# Nanobody substitutions at the acidic loop of a rhodanese domain

A proline flanked by aspartates and glutamates marks the binding site on the target, a rhodanese domain-containing protein from Bacteroidota. The binder is a 113-residue nanobody (VHH). However plausible they look, all structures and binding effects described here are computed, not measured.

Target sequence: MNHNPSHHSNSPDITAAELHERLKAGEKLSIIDVREPIEFHTHNVGGENIPLGKLTQEPDELPFDEGEEIILICQAGLRSRTAQQILQQNGYTHTRNLKGGLLALRRLGG

Starting nanobody: EVQLVESGGGVVQPGGSLRLSCVASRIIVSESIMAWYRQTPGNQRDWLATIRRRGTLRYADSVKGRFTVSRDNAKNTVYLQMNSLRPEDTALYYCRDLRNNYWGQGTLVTVSS

This is the structural model for those sequences.
């Protein structure tokens, strides 16, 4: 068993466990939830709701700096992977996709 | 409370120039992401320009080459220099702190002969 207590925070993915711990600690996080508004209003973990289609059309209005850690979230992690690629193409260098999406995060909260 | 106060609007002839100012209190503009918008009656606010913390500038195609956003950190002020103004630039102009989603009250620009 190899456990390395130090790991790279610039990883292209963020696990549900890491995100859960940071949210519990009250850390201010830059989050983009790329689901449709009805999904976001039903349940969310905060951040900006910017549906994937809008993100593709209007990347210049984002309330984030290009070098800032931006956590991308959707239900299962697939739409947010596409959003990550769009942001990377637009100069956002510290994007991290929530692996397994909100489904994975919900399992940790029970 | 954050306050954003726009000024510099007025009446100008086509082809003229105006400089709008947005003075901020209780935020530091160099530590925020600031933007200019405009609105005509019955329409949504249209994004025009953004200045980010590191100074990166973005412009809507409709104003690129005619409008310039800048800031003076010592005065905690963001500017919009508007050149070659056209009648379709007539609107209420707003400053916005994109990061915290604060809006100013707007300053009116009228371009007519």
């Amino acid at each position: 068993m190899n456990h390395n207590p130090s790991h790279h925070s610039n990883s292209p993915d963020i696990t549900a466990a890491e995100l859960h711990e940071r949210l519990k600690a009250g850390e201010k996080l830059s989050i983009i939830d790329v689901r449709e508004p009805i999904e976001f209003h039903t349940h969310n973990v905060g951040g900006e709701n910017i549906p994937l289609g809008k993100l593709t059309q209007e990347p210049d209005e984002l309330p984030f700096d290009e070098g800032e850690e931006i956590i991308l979230i959707c239900q299962a992690g697939l739409r947010s992977r596409t959003a990550q690629q769009i942001l990377q193409q637009n100069g956002y260098t510290h994007t991290r996709n929530l692996k397994g999406g909100l489904l994975a995060l919900r399992r940790l909260g029970g | 409370e954050v306050q954003l106060v726009e000024s510099g609007g007025g009446v100008v002839q086509p082809g003229g120039s105006l400089r709008l100012s947005c003075v901020a209190s209780r935020i530091i503009v160099s530590e925020s992401i600031m933007a200019w918008y405009r609105q005509t009656p019955g329409n949504q606010r249209d994004w025009l320009a953004t200045i980010r913390r590191r100074g990166t500038l973005r412009y809507a195609d409709s104003v690129k080459g005619r409008f310039t956003v800048s800031r003076d950190n010592a005065k905690n002020t963001v500017y919009l220099q508007m050149n070659s103004l056209r009648p379709e630039d007539t609107a209420l102009y707003y400053c916005r702190d994109l990061r915290n989603n604060y809006w100013g009250q707007g300053t009116l620009v009228t371009v007519s002969s």

Numbering is sequential along each chain, not by an antibody scheme. Initially, binder I33 and L98 rest against that proline, target P63, while binder R52, R53, R58 and R99 pair with nearby carboxylates. Each variant makes one substitution in the incumbent, the best design so far, and is compared with it.

## I33H

The predicted binding verdict on I33H, in CDR1, is an improvement. Histidine keeps isoleucine's packing against target P63, F64 and D65 and adds a hydrogen bond to the P63 backbone, which plausibly explains the gain. Elsewhere, binder T50 gains a hydrogen bond to the target D60 backbone, the backbone bond to target D65 passes from binder R53 to R54, and binder R99 loses its salt bridge to target E68. H33 is carried forward.

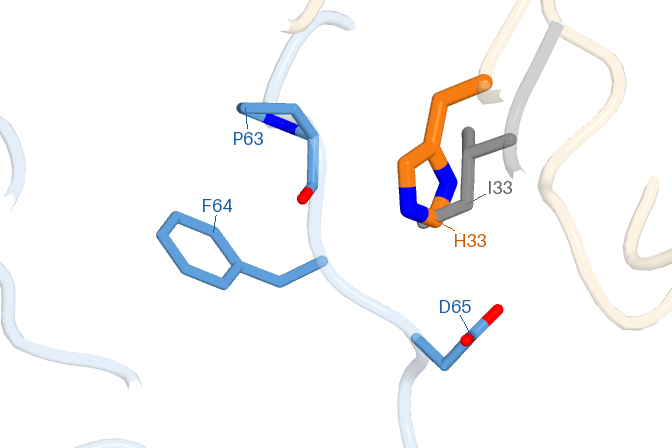
I33H beside target P63, F64 and D65, with the old side chain gray, the new one orange and target residues blue. Throughout, dashed lines are the polar contacts of just the one model drawn; some don't hold up in repeat predictions, and the text doesn't count them.

## T56S

With T56S in CDR2, the incumbent is predicted to be outperformed. Threonine only packs against target E66, whereas serine hydrogen-bonds to it. Losing the methyl group may let the hydroxyl turn toward the carboxylate. S56 is retained.

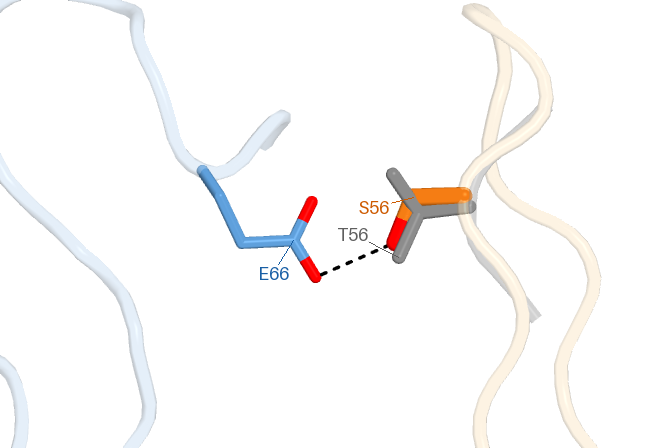
T56S beside target E66.

## R52F

In the model, R52F in CDR2 appears to compromise binding severely. Arginine hydrogen-bonds to the backbone of target P59, D60, L62 and F64 and to Y92, and forms a salt bridge with E66. A phenyl ring can do none of this, and the variant yields no reliable pose.

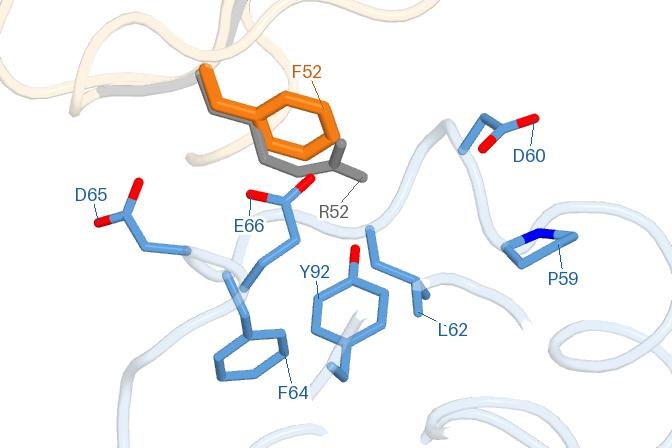
R52F laid onto the earlier design's pose, near target P59, D60, L62, F64, E66 and Y92.

## R58F

Predicted binding is far worse with R58F, also in CDR2. Arginine lies against target D60, pairs with its charge and hydrogen-bonds to the N90 backbone. Phenylalanine has neither charge nor donor, a likely reason that the variant cannot be placed with confidence.

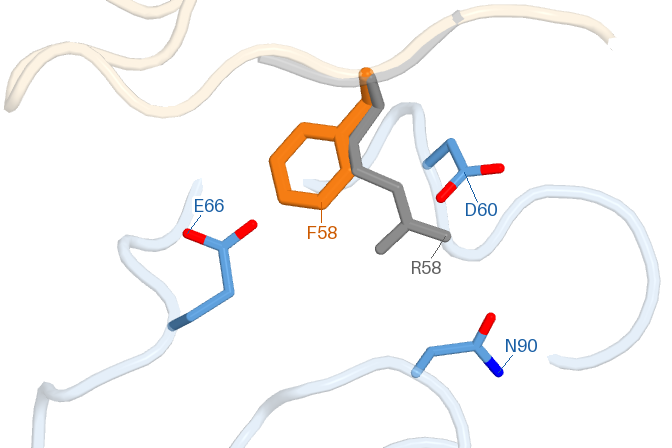
R58F laid onto the earlier design's pose, near target D60, E66 and N90.

## R58H

Against R58H, the incumbent is expected to remain much the better binder. Histidine can donate hydrogen bonds, but it is shorter and mostly neutral, so it probably cannot replace arginine's links to target D60 and N90. No dependable pose emerges.

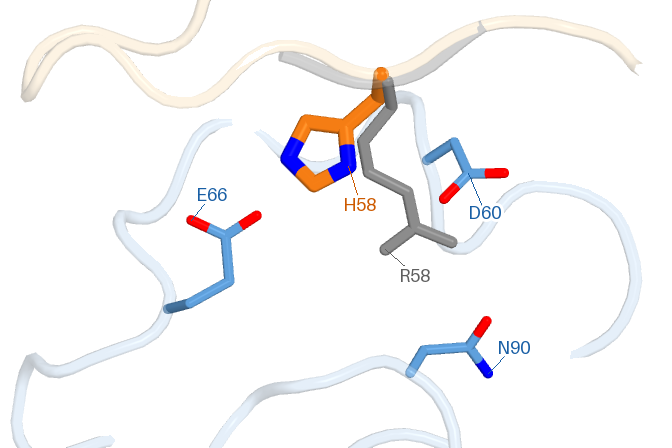
R58H laid onto the earlier design's pose, near target D60, E66 and N90.

## R52V

R52V appears to weaken modelled binding sharply, and its pose is uncertain. Short, nonpolar valine cannot reproduce arginine's bonds to the target backbone, E66 or Y92. Together with R52F, this suggests that lost polar contacts matter more here than bulk.

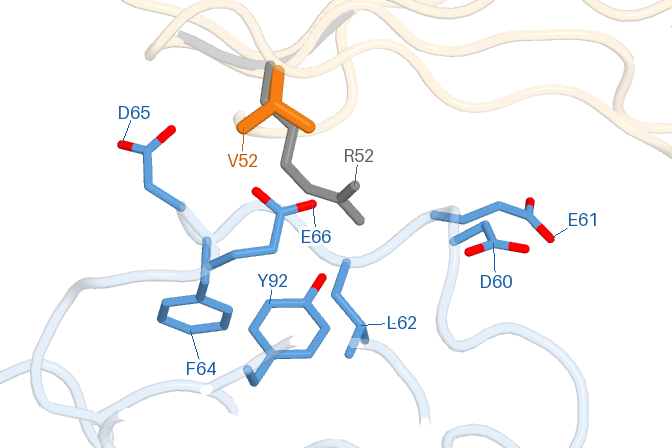
R52V laid onto the earlier design's pose, near target D60, L62, F64, E66 and Y92.

## L98H

The computed verdict on L98H, in CDR3, is a large decline. In the incumbent, leucine packs against target E61. The variant has no trustworthy pose, so the contacts offer no explanation, although a polar ring may fit this space poorly.

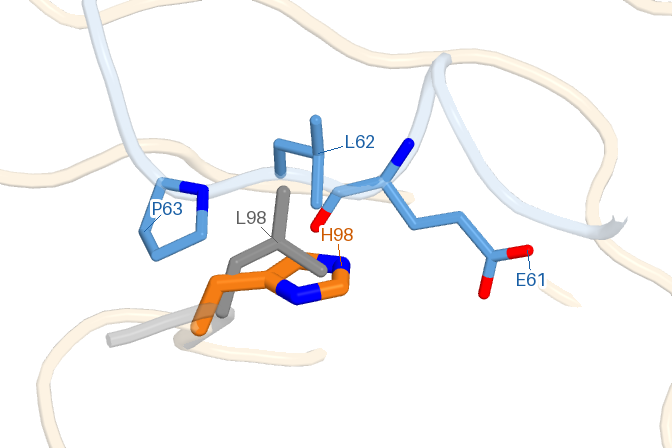
L98H laid onto the earlier design's pose, near target E61, L62 and P63.

## R54L

With R54L in CDR2, the nanobody is predicted to surpass the incumbent. Leucine keeps the backbone hydrogen bond and the packing with target D65 but gives up the salt bridge. That bridge is evidently dispensable in the model, though the contacts do not explain the gain. L54 is carried forward.

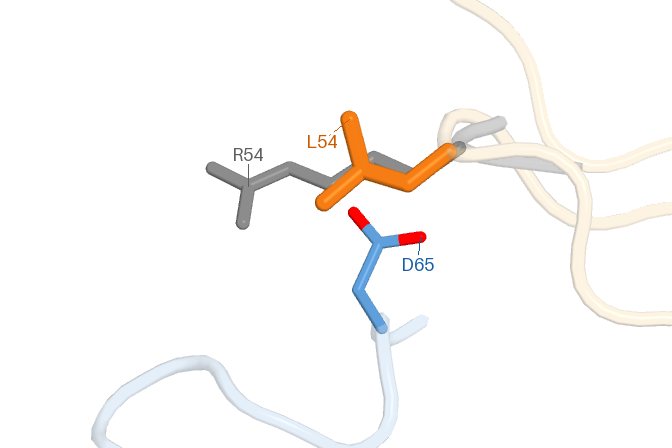
R54L beside target D65.

## R52I

By calculation, R52I appears to damage binding badly, and no convincing pose is found. Isoleucine removes the donors that engage the target P59, D60 and L62 backbone, E66 and Y92. As with valine and phenylalanine, hydrophobic surface seems a poor replacement.

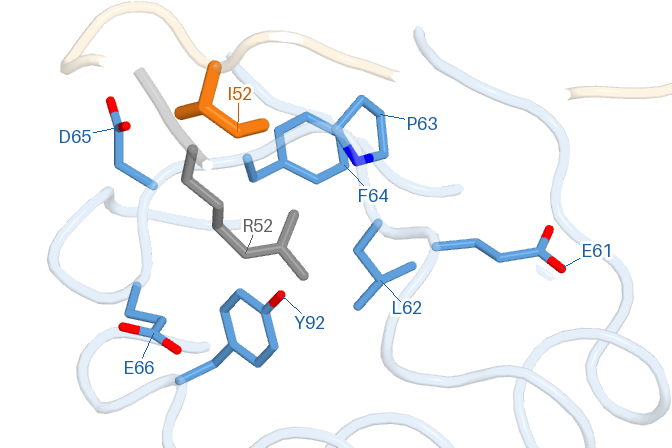
R52I among target L62, P63, F64, E66 and Y92.

## S56A

Predicted binding falls steeply with S56A. Removing the hydroxyl eliminates the hydrogen bond to target E66, and alanine makes no persistent contact. The interface also shifts: binder H33 trades its bond to the target P63 backbone for bonds to F64 and D65, and binder R52 loses its bond to the D60 backbone. The hydroxyl may therefore help hold the whole pose.

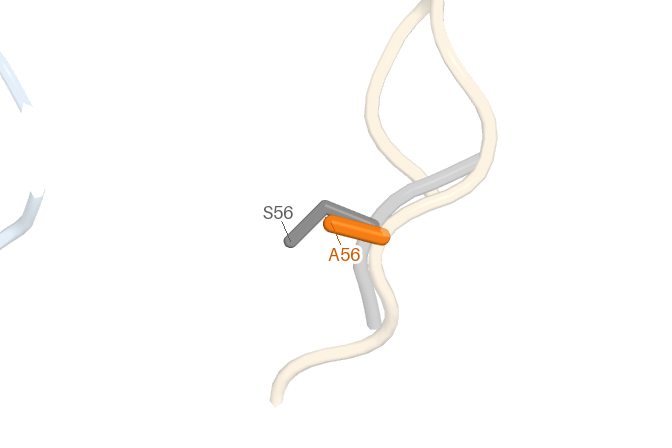
S56A with the old binder laid onto the new pose, where no target residue is close enough to be drawn.

## R58H

If R58H is made with L54 in place, the incumbent is again expected to bind far better. Arginine now forms salt bridges with target D60 and E66 and bonds to the N90 backbone. Histidine retains only packing against D60, consistent with insufficient reach and charge.

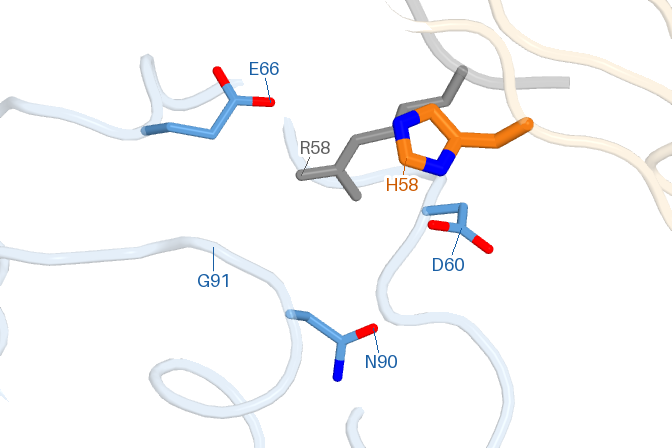
R58H near target D60, E66, N90 and G91.

## T50L

In the prediction, T50L in CDR2 appears to impair binding greatly. Threonine's hydrogen bond to the target D60 backbone gives way to leucine packing against E61, while binder L98 loses its own contact with E61. The larger side chain may crowd its neighbour as well as removing a polar anchor.

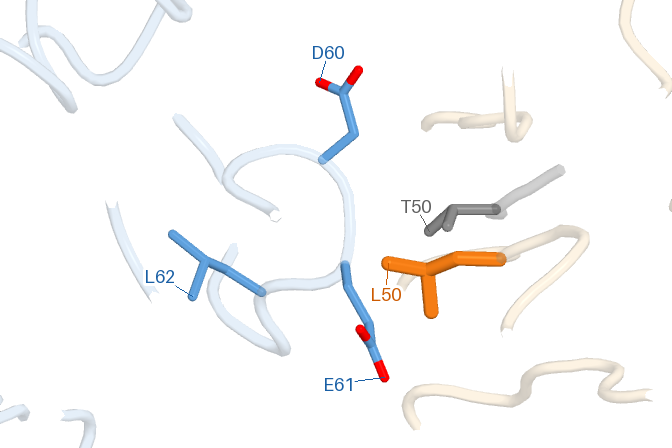
T50L beside target D60, E61 and L62.

## R58N

The modelled verdict on R58N is weaker binding. Asparagine only grazes target D60 and E66, and both the salt bridges and the bond to N90 disappear. Polarity without length or charge seems inadequate.

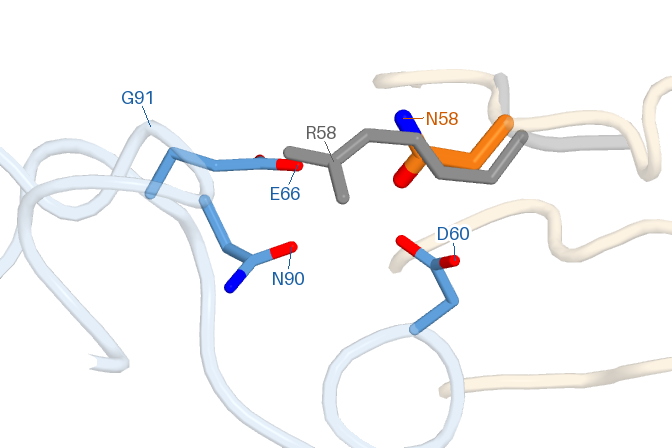
R58N near target D60, E66, N90 and G91.

## R52K

With R52K, the incumbent is predicted to be overtaken. Lysine hydrogen-bonds to the target L62 and F64 backbone and to Y92, and still packs against E66. Arginine's bonds to P59 and D60 and its E66 salt bridge are lost, while binder R58 gains packing against target Y92. A long cationic donor thus seems to be the requirement, and the slimmer one may fit better. K52 is retained.

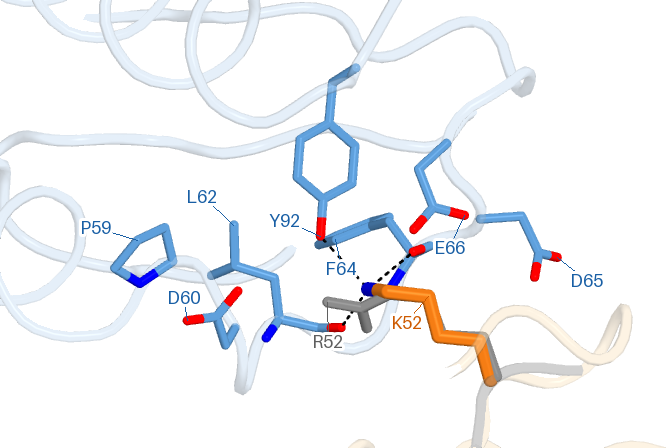
R52K among target P59, D60, L62, F64, E66 and Y92.

## R58H

Modelled alongside K52, R58H appears to reduce binding. Histidine now hydrogen-bonds to target D60 and E66, but it lacks arginine's salt bridges, N90 bond and Y92 packing. Binder K52 also loses its packing against target E66, and binder R99 against F64. Hydrogen bonds alone apparently do not compensate.

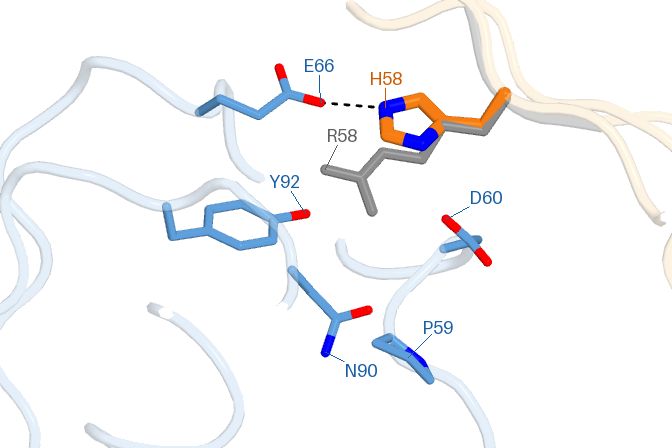
R58H near target P59, D60, E66, N90 and Y92.

## S56K

Computed binding is much worse with S56K. Lysine replaces serine's hydrogen bond with packing and a salt bridge to target E66, but binder K52 loses its packing there, and binder R99 moves its packing from target F64 to E48. With K52 and R58 already nearby, another long cation may crowd the site.

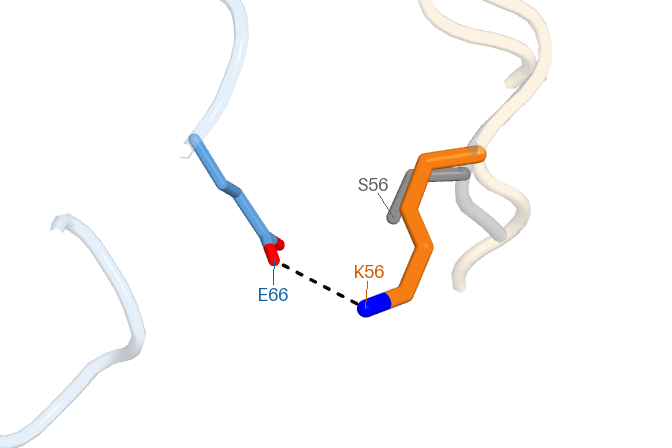
S56K beside target E66.

## L54Y

Against L54Y, the incumbent is expected to stay the better binder. Tyrosine preserves leucine's backbone hydrogen bond and packing with target D65. Binder R53 gains a salt bridge to target E68, and binder R99 loses its packing against F64. These changes do not clearly explain the decline.

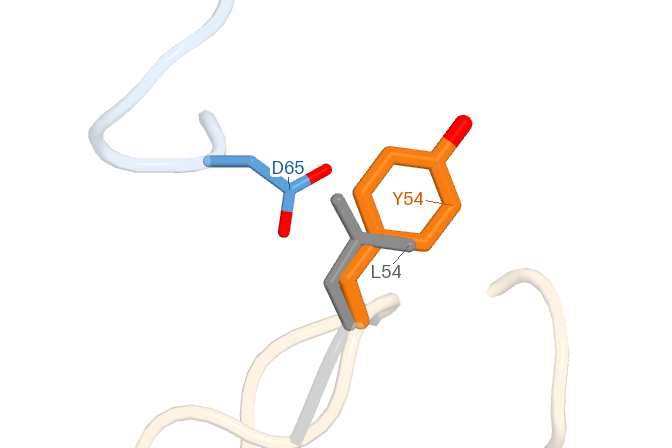
L54Y beside target D65.

## The final design

The best design combines I33H, T56S, R54L and R52K. It is predicted to bind far better than the starting nanobody, and its interface is modelled with confidence.

Final nanobody: EVQLVESGGGVVQPGGSLRLSCVASRIIVSESHMAWYRQTPGNQRDWLATIKRLGSLRYADSVKGRFTVSRDNAKNTVYLQMNSLRPEDTALYYCRDLRNNYWGQGTLVTVSS

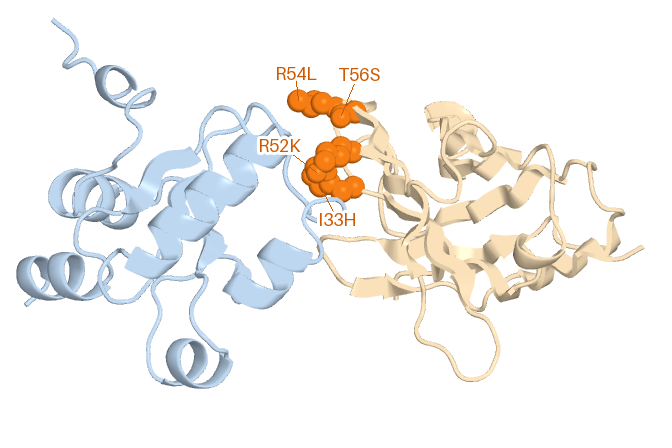
The whole final complex, with the target pale blue, the binder pale orange and side chains that differ from the start as orange spheres.

## What this target wants from a binder

The predictions favor a binder that engages both the carboxylates and the backbone of the target loop from P59 to E66, mainly through CDR2. Binder position 52 needs a long cationic donor, preferably lysine, for the loop backbone and Y92. Position 58 favors arginine, which spans target D60, E66 and N90. Small hydroxyl side chains suit positions 50 and 56, with threonine bonding to the D60 backbone and serine to E66.

Histidine at binder position 33 both covers target P63 and bonds to its backbone, while leucine is preferred at 54, against D65, and at 98, against E61. Binder Y37, W47 and R96 at target D60 and E61, R53 at D65, and R99 at E48, P63 and F64 complete the interface, although none is tested by substitution.

The predictions argue against nonpolar residues at 52, shorter or neutral ones at 58, leucine at 50, alanine at 56, tyrosine at 54 and histidine at 98. Positive charge helps only in the right place, even on this acidic surface: lysine at 56 and arginine at 54 both form salt bridges, yet each is predicted to bind less well than an uncharged alternative.